Editing a Nanobody Against a Bacterial HicB Antitoxin

The target was a bacterial antitoxin of the HicB family, part of a type II toxin-antitoxin system. The binder was a nanobody of 120 residues.

Target sequence: MKNSSSSKYEIIIYWDNQDNIFVAEVPDLPGCSAHGKTQVAAVQNVNDAVELWLETAHKFGDEIPQPRRHQLAA

Starting nanobody: QVQLQESGGGLVQAGGSLRLSCAASGSTSSIIAIGWYRQAPGKQRELLASITRGGGAIYADSVKDRFTISRDNAKNTVYLQINSLKPEDTAVYYCNSLTRTPSGGTEDYWGQGTQVTVSS

Computed backbone of the complex, before any changes:
């Protein structure tokens, strides 16, 4: 748990064959993404993007989405 | 102090593309994120995209499929690739720096803007 105190939003990580890089996206925060040469770097970079997204939403008075609860497939 | 210089604007046909550049100078180590905004006449300035030093990015829903933000840290330059341009994309495009102040707060710095005009 050494670095997970900053975000409760789900992160999806995938490999981008076109750019040969890992991509991290945050489904509950539209337009929030990052990349990295490793999965760890992509997560670290997307955490920075989450902070920026939330700060920007606050600045403009936008509603901040609640983190979704993970739902397993039935 | 941070100075921002935009370039790459101009007149383009609908369906075309432009690449905007924002070169940052001055106290660039204090920059948290560099972003792009636009303002059409009579409209409020709107965020398009912003990118952190590490490459984390945010996009407005309205443009996420057509616009891509990127950065070259060696040149302290942020790019906005704008594709599939429409007449409604006509606006002045501004670069913005979100910058940490010595007091611990944040401050915005703005470029002068570059005009993008999309003809139908």
């Amino acid at each position: 748990m050494k670095n997970s105190s900053s975000s409760k939003y789900e992160i999806i990580i995938y490999w981008d064959n076109q750019d040969n890089i890992f991509v991290a996206e945050v489904p509950d925060l539209p337009g929030c993404s990052a990349h990295g040469k490793t999965q760890v770097a992509a997560v670290q970079n997307v955490n920075d993007a989450v902070e920026l997204w939330l700060e920007t939403a606050h600045k403009f008075g936008d509603e901040i989405p609640q983190p979704r609860r993970h739902q397993l497939a039935a | 102090q941070v100075q921002l210089q935009e370039s790459g604007g101009g007149l383009v046909q609908a369906g075309g593309s432009l690449r905007l550049s924002c070169a940052a100078s001055g106290s660039t180590s204090s920059i948290i994120a560099i972003g792009w905004y636009r303002q059409a006449p009579g409209k409020q300035r709107e965020l398009l995209a912003s990118i952190t030093r590490g490459g984390g990015a945010i996009y407005a829903d309205s443009v996420k499929d057509r616009f891509t933000i990127s950065r070259d840290n060696a040149k302290n330059t942020v790019y906005l690739q704008i594709n599939s341009l429409k007449p409604e994309d006509t606006a002045v495009y501004y670069c913005n720096s979100l910058t940490r102040t010595p007091s611990g707060g944040t401050e915005d710095y703005w470029g002068q803007g570059t005009q993008v005009t999309v003809s139908s």

Residues are numbered sequentially along each chain, not by an antibody scheme. All structures and changes in binding described here were computed, and none was measured.

The site on the target combined a helical surface from Asn45 to Phe60, a strand from Cys32 to His35, and the loop residues Pro30 and Gly31. The helical surface carried the acidic Asp48, Glu51 and Glu55 alongside the hydrophobic Leu52, Trp53 and Phe60.

The starting nanobody made most of its contacts through its second binding loop, CDR2. There Gly54, Ala57 and Tyr59 used their backbones to form hydrogen bonds with the target's Asn45, Ser33 and Gly31, respectively, while Thr52 and Ile58 lay against the helical surface. The binder's Ala33 in CDR1 touched the target's Leu52, its framework Tyr37 met the target's Phe60, and its Asp108 in CDR3 formed a salt bridge with the target's Lys59. Each design below was made from, and compared with, the best design so far, called the baseline.

Design 1. With threonine in place of Ala57 and phenylalanine in place of Leu98, the binder was expected to hold the target more weakly than the baseline did. Ala57 had been hydrogen-bonded, backbone to backbone, to the target's Ser33, and Leu98 in CDR3 had brushed the target's Leu52 and Glu55. The variant could not be placed reliably on the target, so its contacts were unknown. Both edits added bulk, but neither could be singled out, and both were dropped.

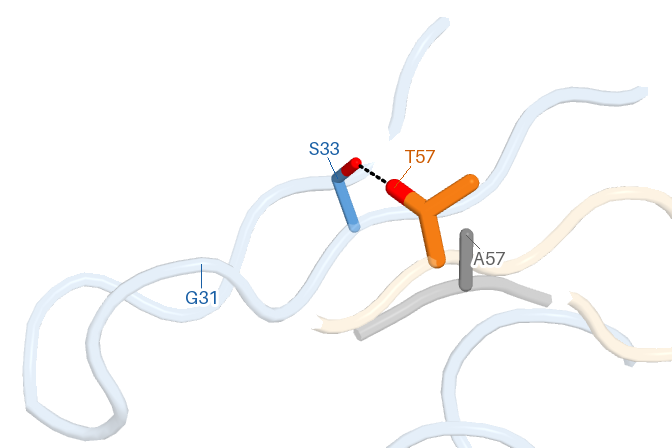
Threonine in place of the binder's Ala57, with the old side chain in gray, the new one in orange and the target's Gly31 and Ser33 in blue. Only one of the repeated predictions is pictured each time, with dashes for its possible hydrogen bonds; the description keeps to bonds found in a majority of the models.

Design 2. Tyrosine in place of Thr106 produced tighter predicted binding. The short threonine in CDR3 had only grazed the target's Glu55. Tyrosine lay against that residue and formed a hydrogen bond with the target's Glu51, while the binder's Ser50 came into contact with the target's Leu52. A glutamate has nonpolar carbons beneath its charged tip, and the ring probably helped by reaching and covering them. This design became the baseline.

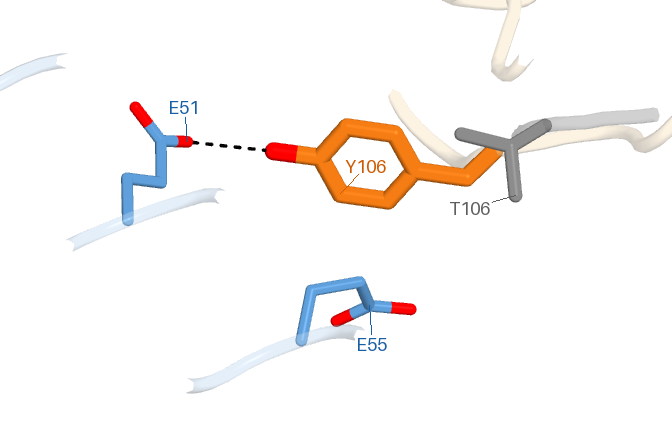
Tyrosine in place of the binder's Thr106, with the target's Glu51 and Glu55.

Design 3. Threonine in place of Tyr59 rendered the binder less potent in the prediction. The backbone hydrogen bond to the target's Gly31 was present with either residue, as is reasonable for a bond that needs no side chain. The contacts therefore did not explain the loss. The baseline kept its tyrosine.

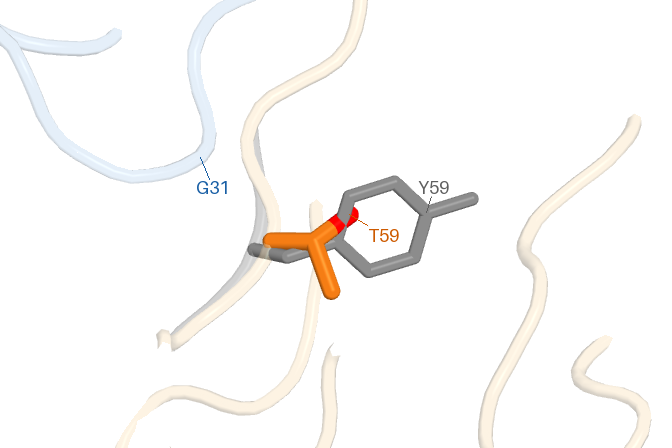
Threonine in place of the binder's Tyr59, with the target's Gly31.

Design 4. With valine in place of Leu98, one would have expected much weaker binding than with the baseline. Leucine had lightly touched the target's Leu52, Glu55 and Lys59, and the shorter valine no longer reached Glu55. This was a small change in contacts for so large a penalty. Valine's branch close to the backbone may also have disturbed the base of CDR3. Leucine was retained.

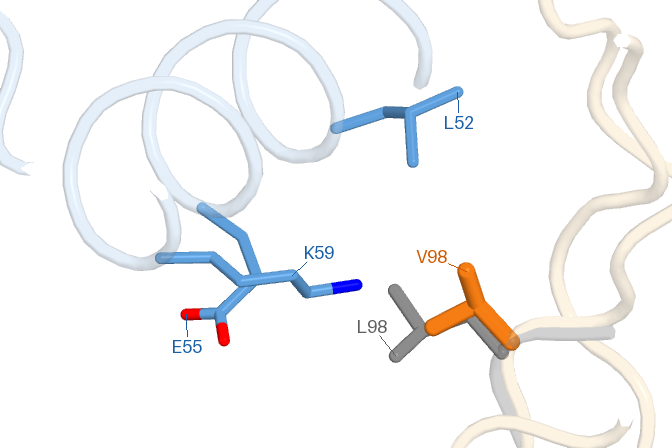
Valine in place of the binder's Leu98, with the target's Leu52, Glu55 and Lys59.

Design 5. Phenylalanine in place of Ile32 gave stronger modelled binding than the baseline. The isoleucine, in CDR1, had made no lasting contact with the target, whereas phenylalanine rested on the target's Asp48, Glu51 and Leu52. The binder's Leu98 also settled against the target's Glu55. The broad ring seemed to suit a patch formed by a leucine and the stems of neighboring acidic side chains. The edit was carried forward together with Tyr106.

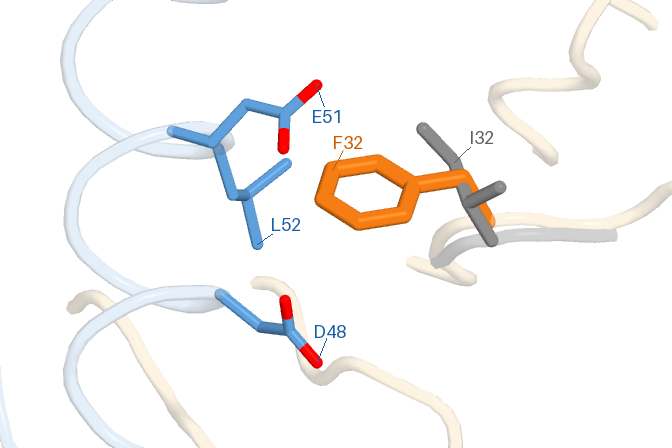
Phenylalanine in place of the binder's Ile32, with the target's Asp48, Glu51 and Leu52.

Design 6. Phenylalanine in place of Tyr106 left the binder about as potent as the baseline in the calculation. Removing the hydroxyl group removed the hydrogen bond to the target's Glu51, but the ring lay against both Glu51 and Glu55. This suggested that the gain in design 2 owed more to the ring than to the hydrogen bond. With no advantage to the edit, tyrosine stayed.

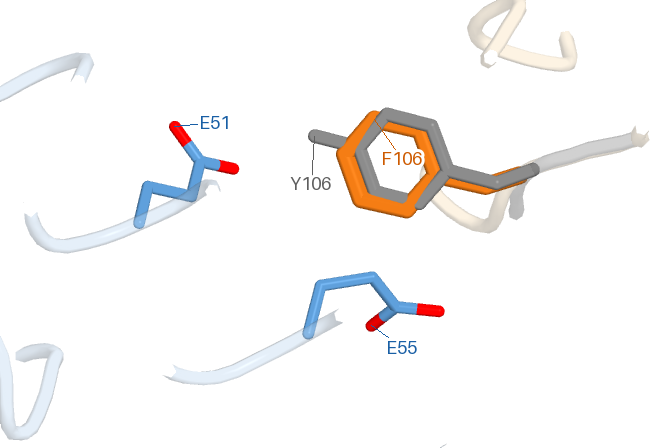
Phenylalanine in place of the binder's Tyr106, with the target's Glu51 and Glu55.

Design 7. A variant with tyrosine in place of Leu98 and isoleucine in place of Arg100 was expected to bind more weakly. The tyrosine kept leucine's contact with the target's Glu55, added a hydrogen bond to it and leaned on the target's Lys59. However, Arg100 in CDR3 had formed a salt bridge with the target's Glu51, and isoleucine found no regular partner. The binder's Phe32 also lost its contact with the target's Asp48. These losses may have outweighed the gains, though the edits could not be judged separately. Neither was kept.

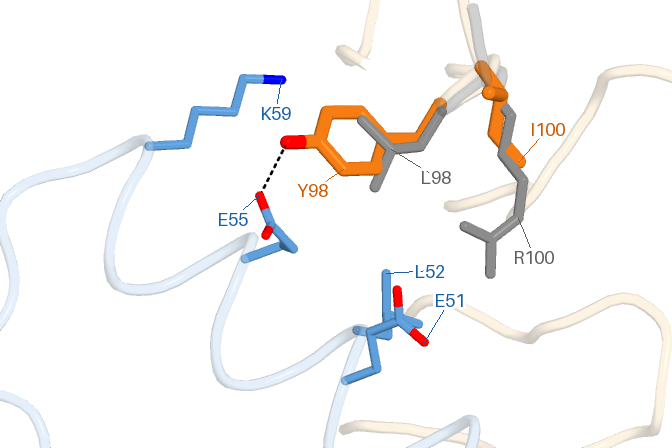
Tyrosine in place of the binder's Leu98 and isoleucine in place of its Arg100, with the target's Glu51, Leu52, Glu55 and Lys59.

Design 8. Glutamine in place of Ser50 led to much looser predicted binding. Like serine, glutamine touched the target's Leu52, and it added a hydrogen bond to the target's Thr56. Nearby, however, the binder's Ile58 lost contact with the target's Cys32. The longer polar side chain had probably crowded a closely fitted part of the interface, at a cost the new bond could not repay. Serine remained.

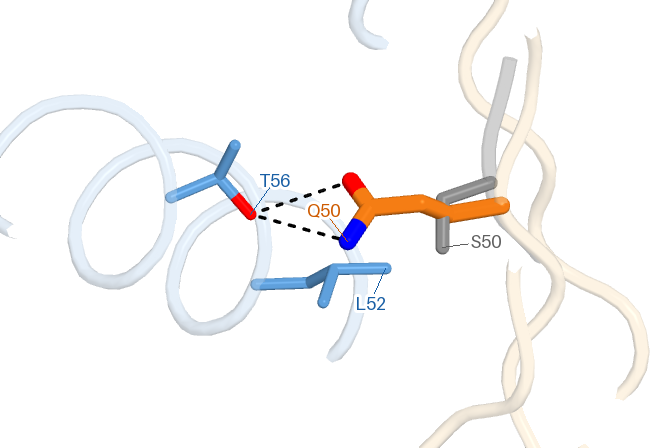
Glutamine in place of the binder's Ser50, with the target's Leu52 and Thr56.

Design 9. Tyrosine in place of Phe32, together with glycine in place of Ala57, made the modelled binder far less potent. The tyrosine still lay on the target's Glu51 and Leu52 and formed hydrogen bonds to the target backbone at Asp48 and Leu52, but it no longer rested against Asp48. Glycine preserved the backbone bond to the target's Ser33. A hydroxyl pressed against the helix may have fitted poorly, or glycine may have made CDR2 too flexible. The design could not distinguish these causes, and the baseline stood.

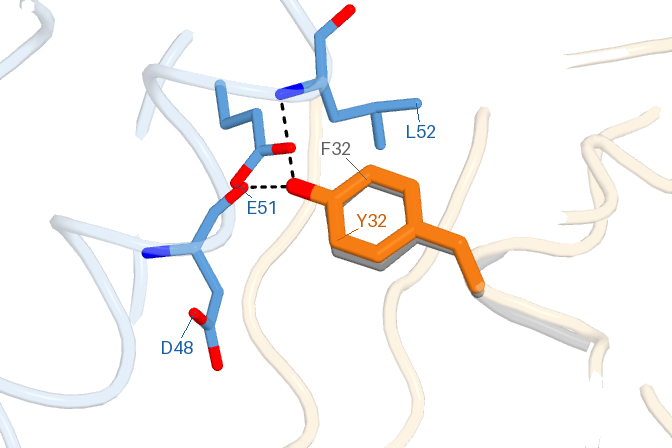
Tyrosine in place of the binder's Phe32, with the target's Asp48, Glu51 and Leu52.

Design 10. With valine in place of Ala33 and leucine in place of Ile58, the binder was expected to bind much more weakly. Ala33 had sat against the target's Leu52, and Ile58 had nestled among the target's Cys32, Leu52, Trp53 and Thr56. No dependable bound structure emerged for the variant. Both edits preserved hydrophobic character, so size or shape was the likelier problem, at either position or both. They were discarded.

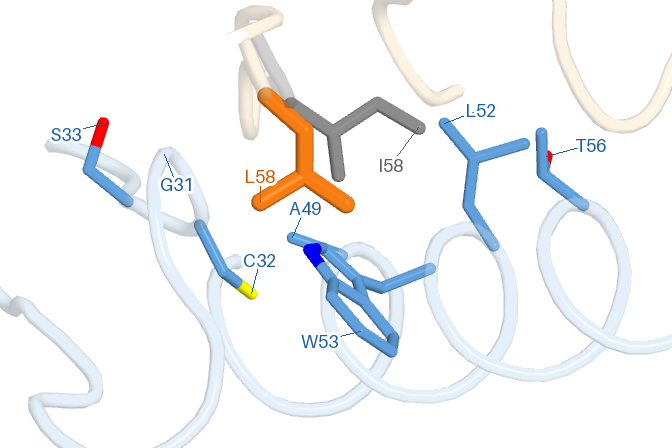
Leucine in place of the binder's Ile58, laid onto the baseline's pose, with target residues including Cys32, Leu52, Trp53 and Thr56.

Design 11. Alanine in place of Thr52 produced roughly equivalent predicted binding. Threonine had pressed against the target's Asp48 and Leu52, and alanine only skimmed them. Those contacts apparently contributed little, perhaps because the binder's Phe32 covered the same residues. The baseline was unchanged.

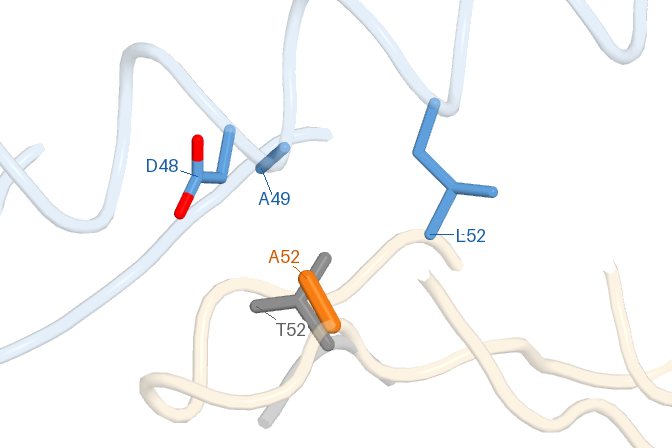
Alanine in place of the binder's Thr52, with the target's Asp48, Ala49 and Leu52.

Design 12. Threonine in place of Tyr59, combined with asparagine in place of Thr99, rendered the binder more potent in the prediction. The binder's position 59 kept its backbone bond to the target's Gly31, and position 99 in CDR3 had no persistent contact with the target before or after. The binder's Leu98 even lost its close contact with the target's Glu55, so the contacts did not account for the gain. The edit at position 59 had been unfavorable alone in design 3, but that baseline lacked Phe32, and asparagine was never tried alone. The credit therefore belonged to the pair in this setting, and both edits entered the baseline.

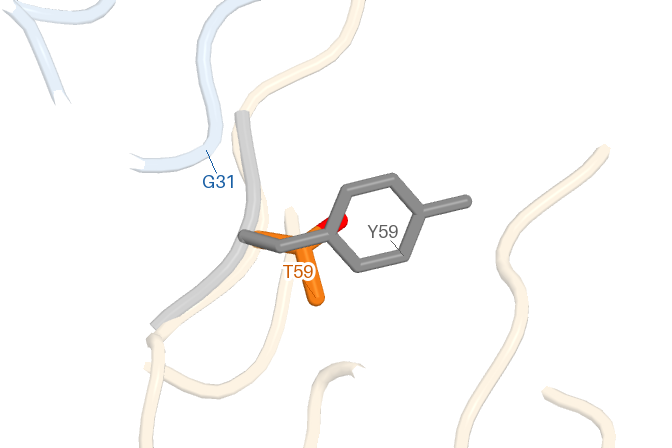
Threonine in place of the binder's Tyr59, with the target's Gly31.

Design 13. With lysine in place of Arg53, one would have expected binding about as tight as the baseline's. Neither side chain at this CDR2 position engaged the target consistently, and the edit preserved the positive charge. Arginine was left in place.

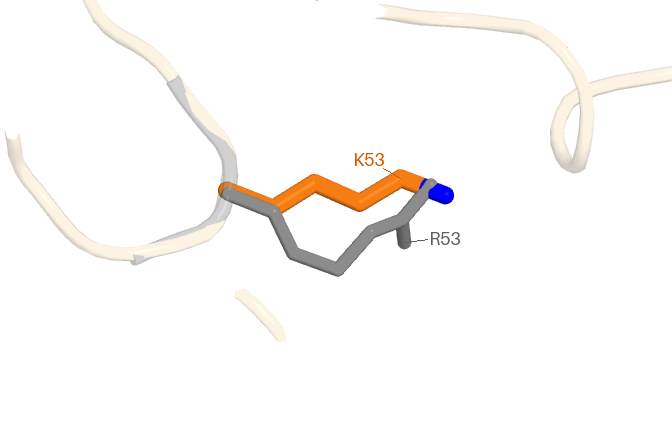
Lysine in place of the binder's Arg53, with no target residue close enough to be drawn.

Design 14. Arginine in place of Tyr106 resulted in far looser computed binding. Tyrosine had covered the target's Glu51 and Glu55 and formed a hydrogen bond with Glu51. A positive charge might have seemed a natural partner for these acids, but the variant's position on the target was too uncertain for contacts to be assigned. Taken with designs 2 and 6, the result suggested that an aromatic ring served this position better than an opposite charge. Tyrosine was retained.

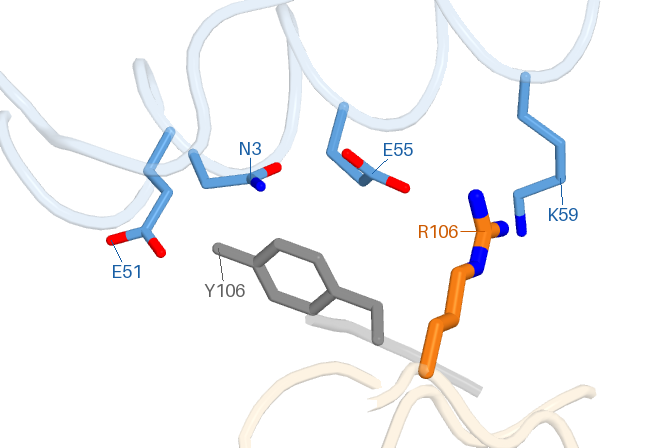
Arginine in place of the binder's Tyr106, laid onto the baseline's pose, with target residues including Glu51, Glu55 and Lys59.

Design 15. Arginine in place of Gly56 left the binder much less potent by prediction. The glycine, in CDR2, had made glancing contact with the target's Ser33, Ala34, Asn45 and Ala49, where strand and helix meet. The variant yielded no trustworthy model of the complex. There was probably no room for a long side chain, or the loop needed a backbone shape that glycine adopts most easily. The edit was dropped.

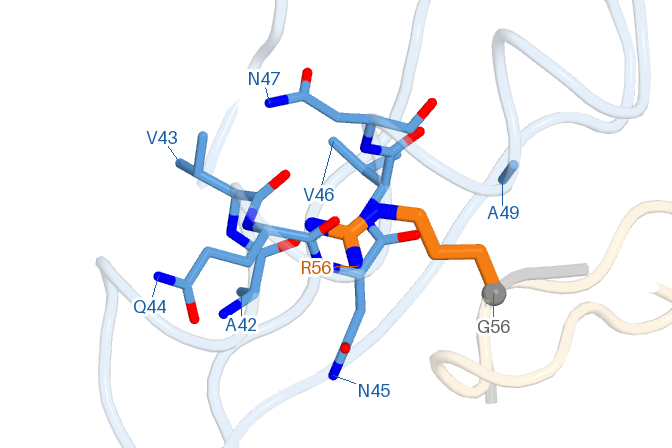
Arginine in place of the binder's Gly56, laid onto the baseline's pose, with the target's Ala42 through Asn47 and Ala49.

Design 16. With leucine in place of Phe32, the binder was expected to bind more weakly than the baseline. Leucine met the same target residues, Asp48, Glu51 and Leu52, and the binder's Arg100 gained a salt bridge with Asp48. However, the binder's Ile58 lost contact with the target's Cys32, and its Thr59 lost the backbone bond to the target's Gly31. The smaller side chain may have let the nanobody shift, loosening the hold of CDR2. Phenylalanine stayed.

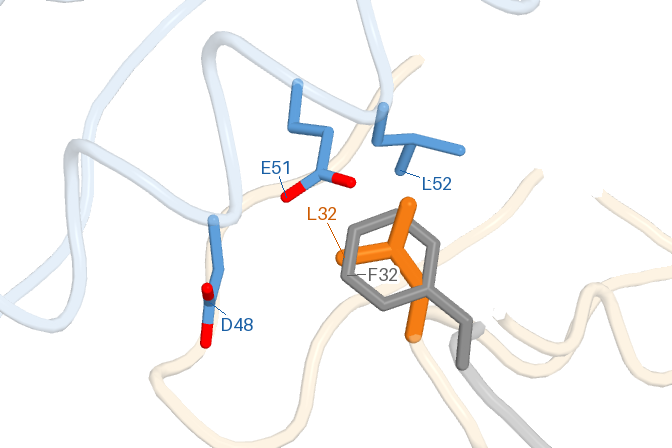
Leucine in place of the binder's Phe32, with the target's Asp48, Glu51 and Leu52.

The best design overall was design 12. It carried phenylalanine in place of Ile32, threonine in place of Tyr59, asparagine in place of Thr99 and tyrosine in place of Thr106. It was predicted to bind far better than the starting nanobody, and its interface was modelled with confidence.

Final nanobody: QVQLQESGGGLVQAGGSLRLSCAASGSTSSIFAIGWYRQAPGKQRELLASITRGGGAITADSVKDRFTISRDNAKNTVYLQINSLKPEDTAVYYCNSLNRTPSGGYEDYWGQGTQVTVSS

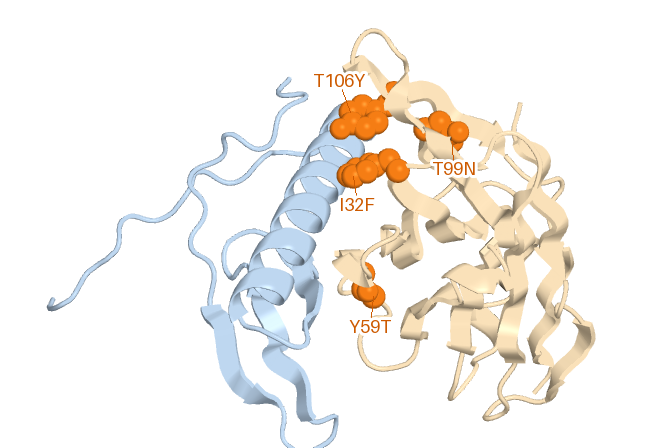
The whole final complex, with the target in pale blue, the binder in pale orange and the side chains that differ from the start as orange spheres.

The predictions favored aromatic rings laid over the target's helical surface. Phenylalanine at binder position 32 covered the target's Asp48, Glu51 and Leu52, and either tyrosine or phenylalanine served at binder position 106, over the target's Glu51 and Glu55. The best model also had salt bridges from the binder's Arg100 to the target's Glu51 and from its Asp108 to the target's Lys59, and it kept the binder's Tyr37 against the target's Phe60.

Around the target's Leu52 and the neighboring strand, the predictions favored keeping the original close fit: small residues at binder positions 33, 50 and 57, glycine at 56, isoleucine at 58 and leucine at 98, although positions 33, 57 and 58 were edited only in pairs. The backbone bonds from CDR2 to the target's Gly31, Ser33 and Asn45 persisted in the best design. Binder position 52 tolerated alanine and position 53 lysine, while threonine at 59 was favored only in the company of Asn99 and Phe32.

The edits to avoid, by these predictions, were long side chains at binder positions 50 and 56, valine at 98, leucine at 32 and arginine at 106. On this target, a new hydrogen bond or salt bridge did not reliably improve predicted binding when existing contacts were lost along with it.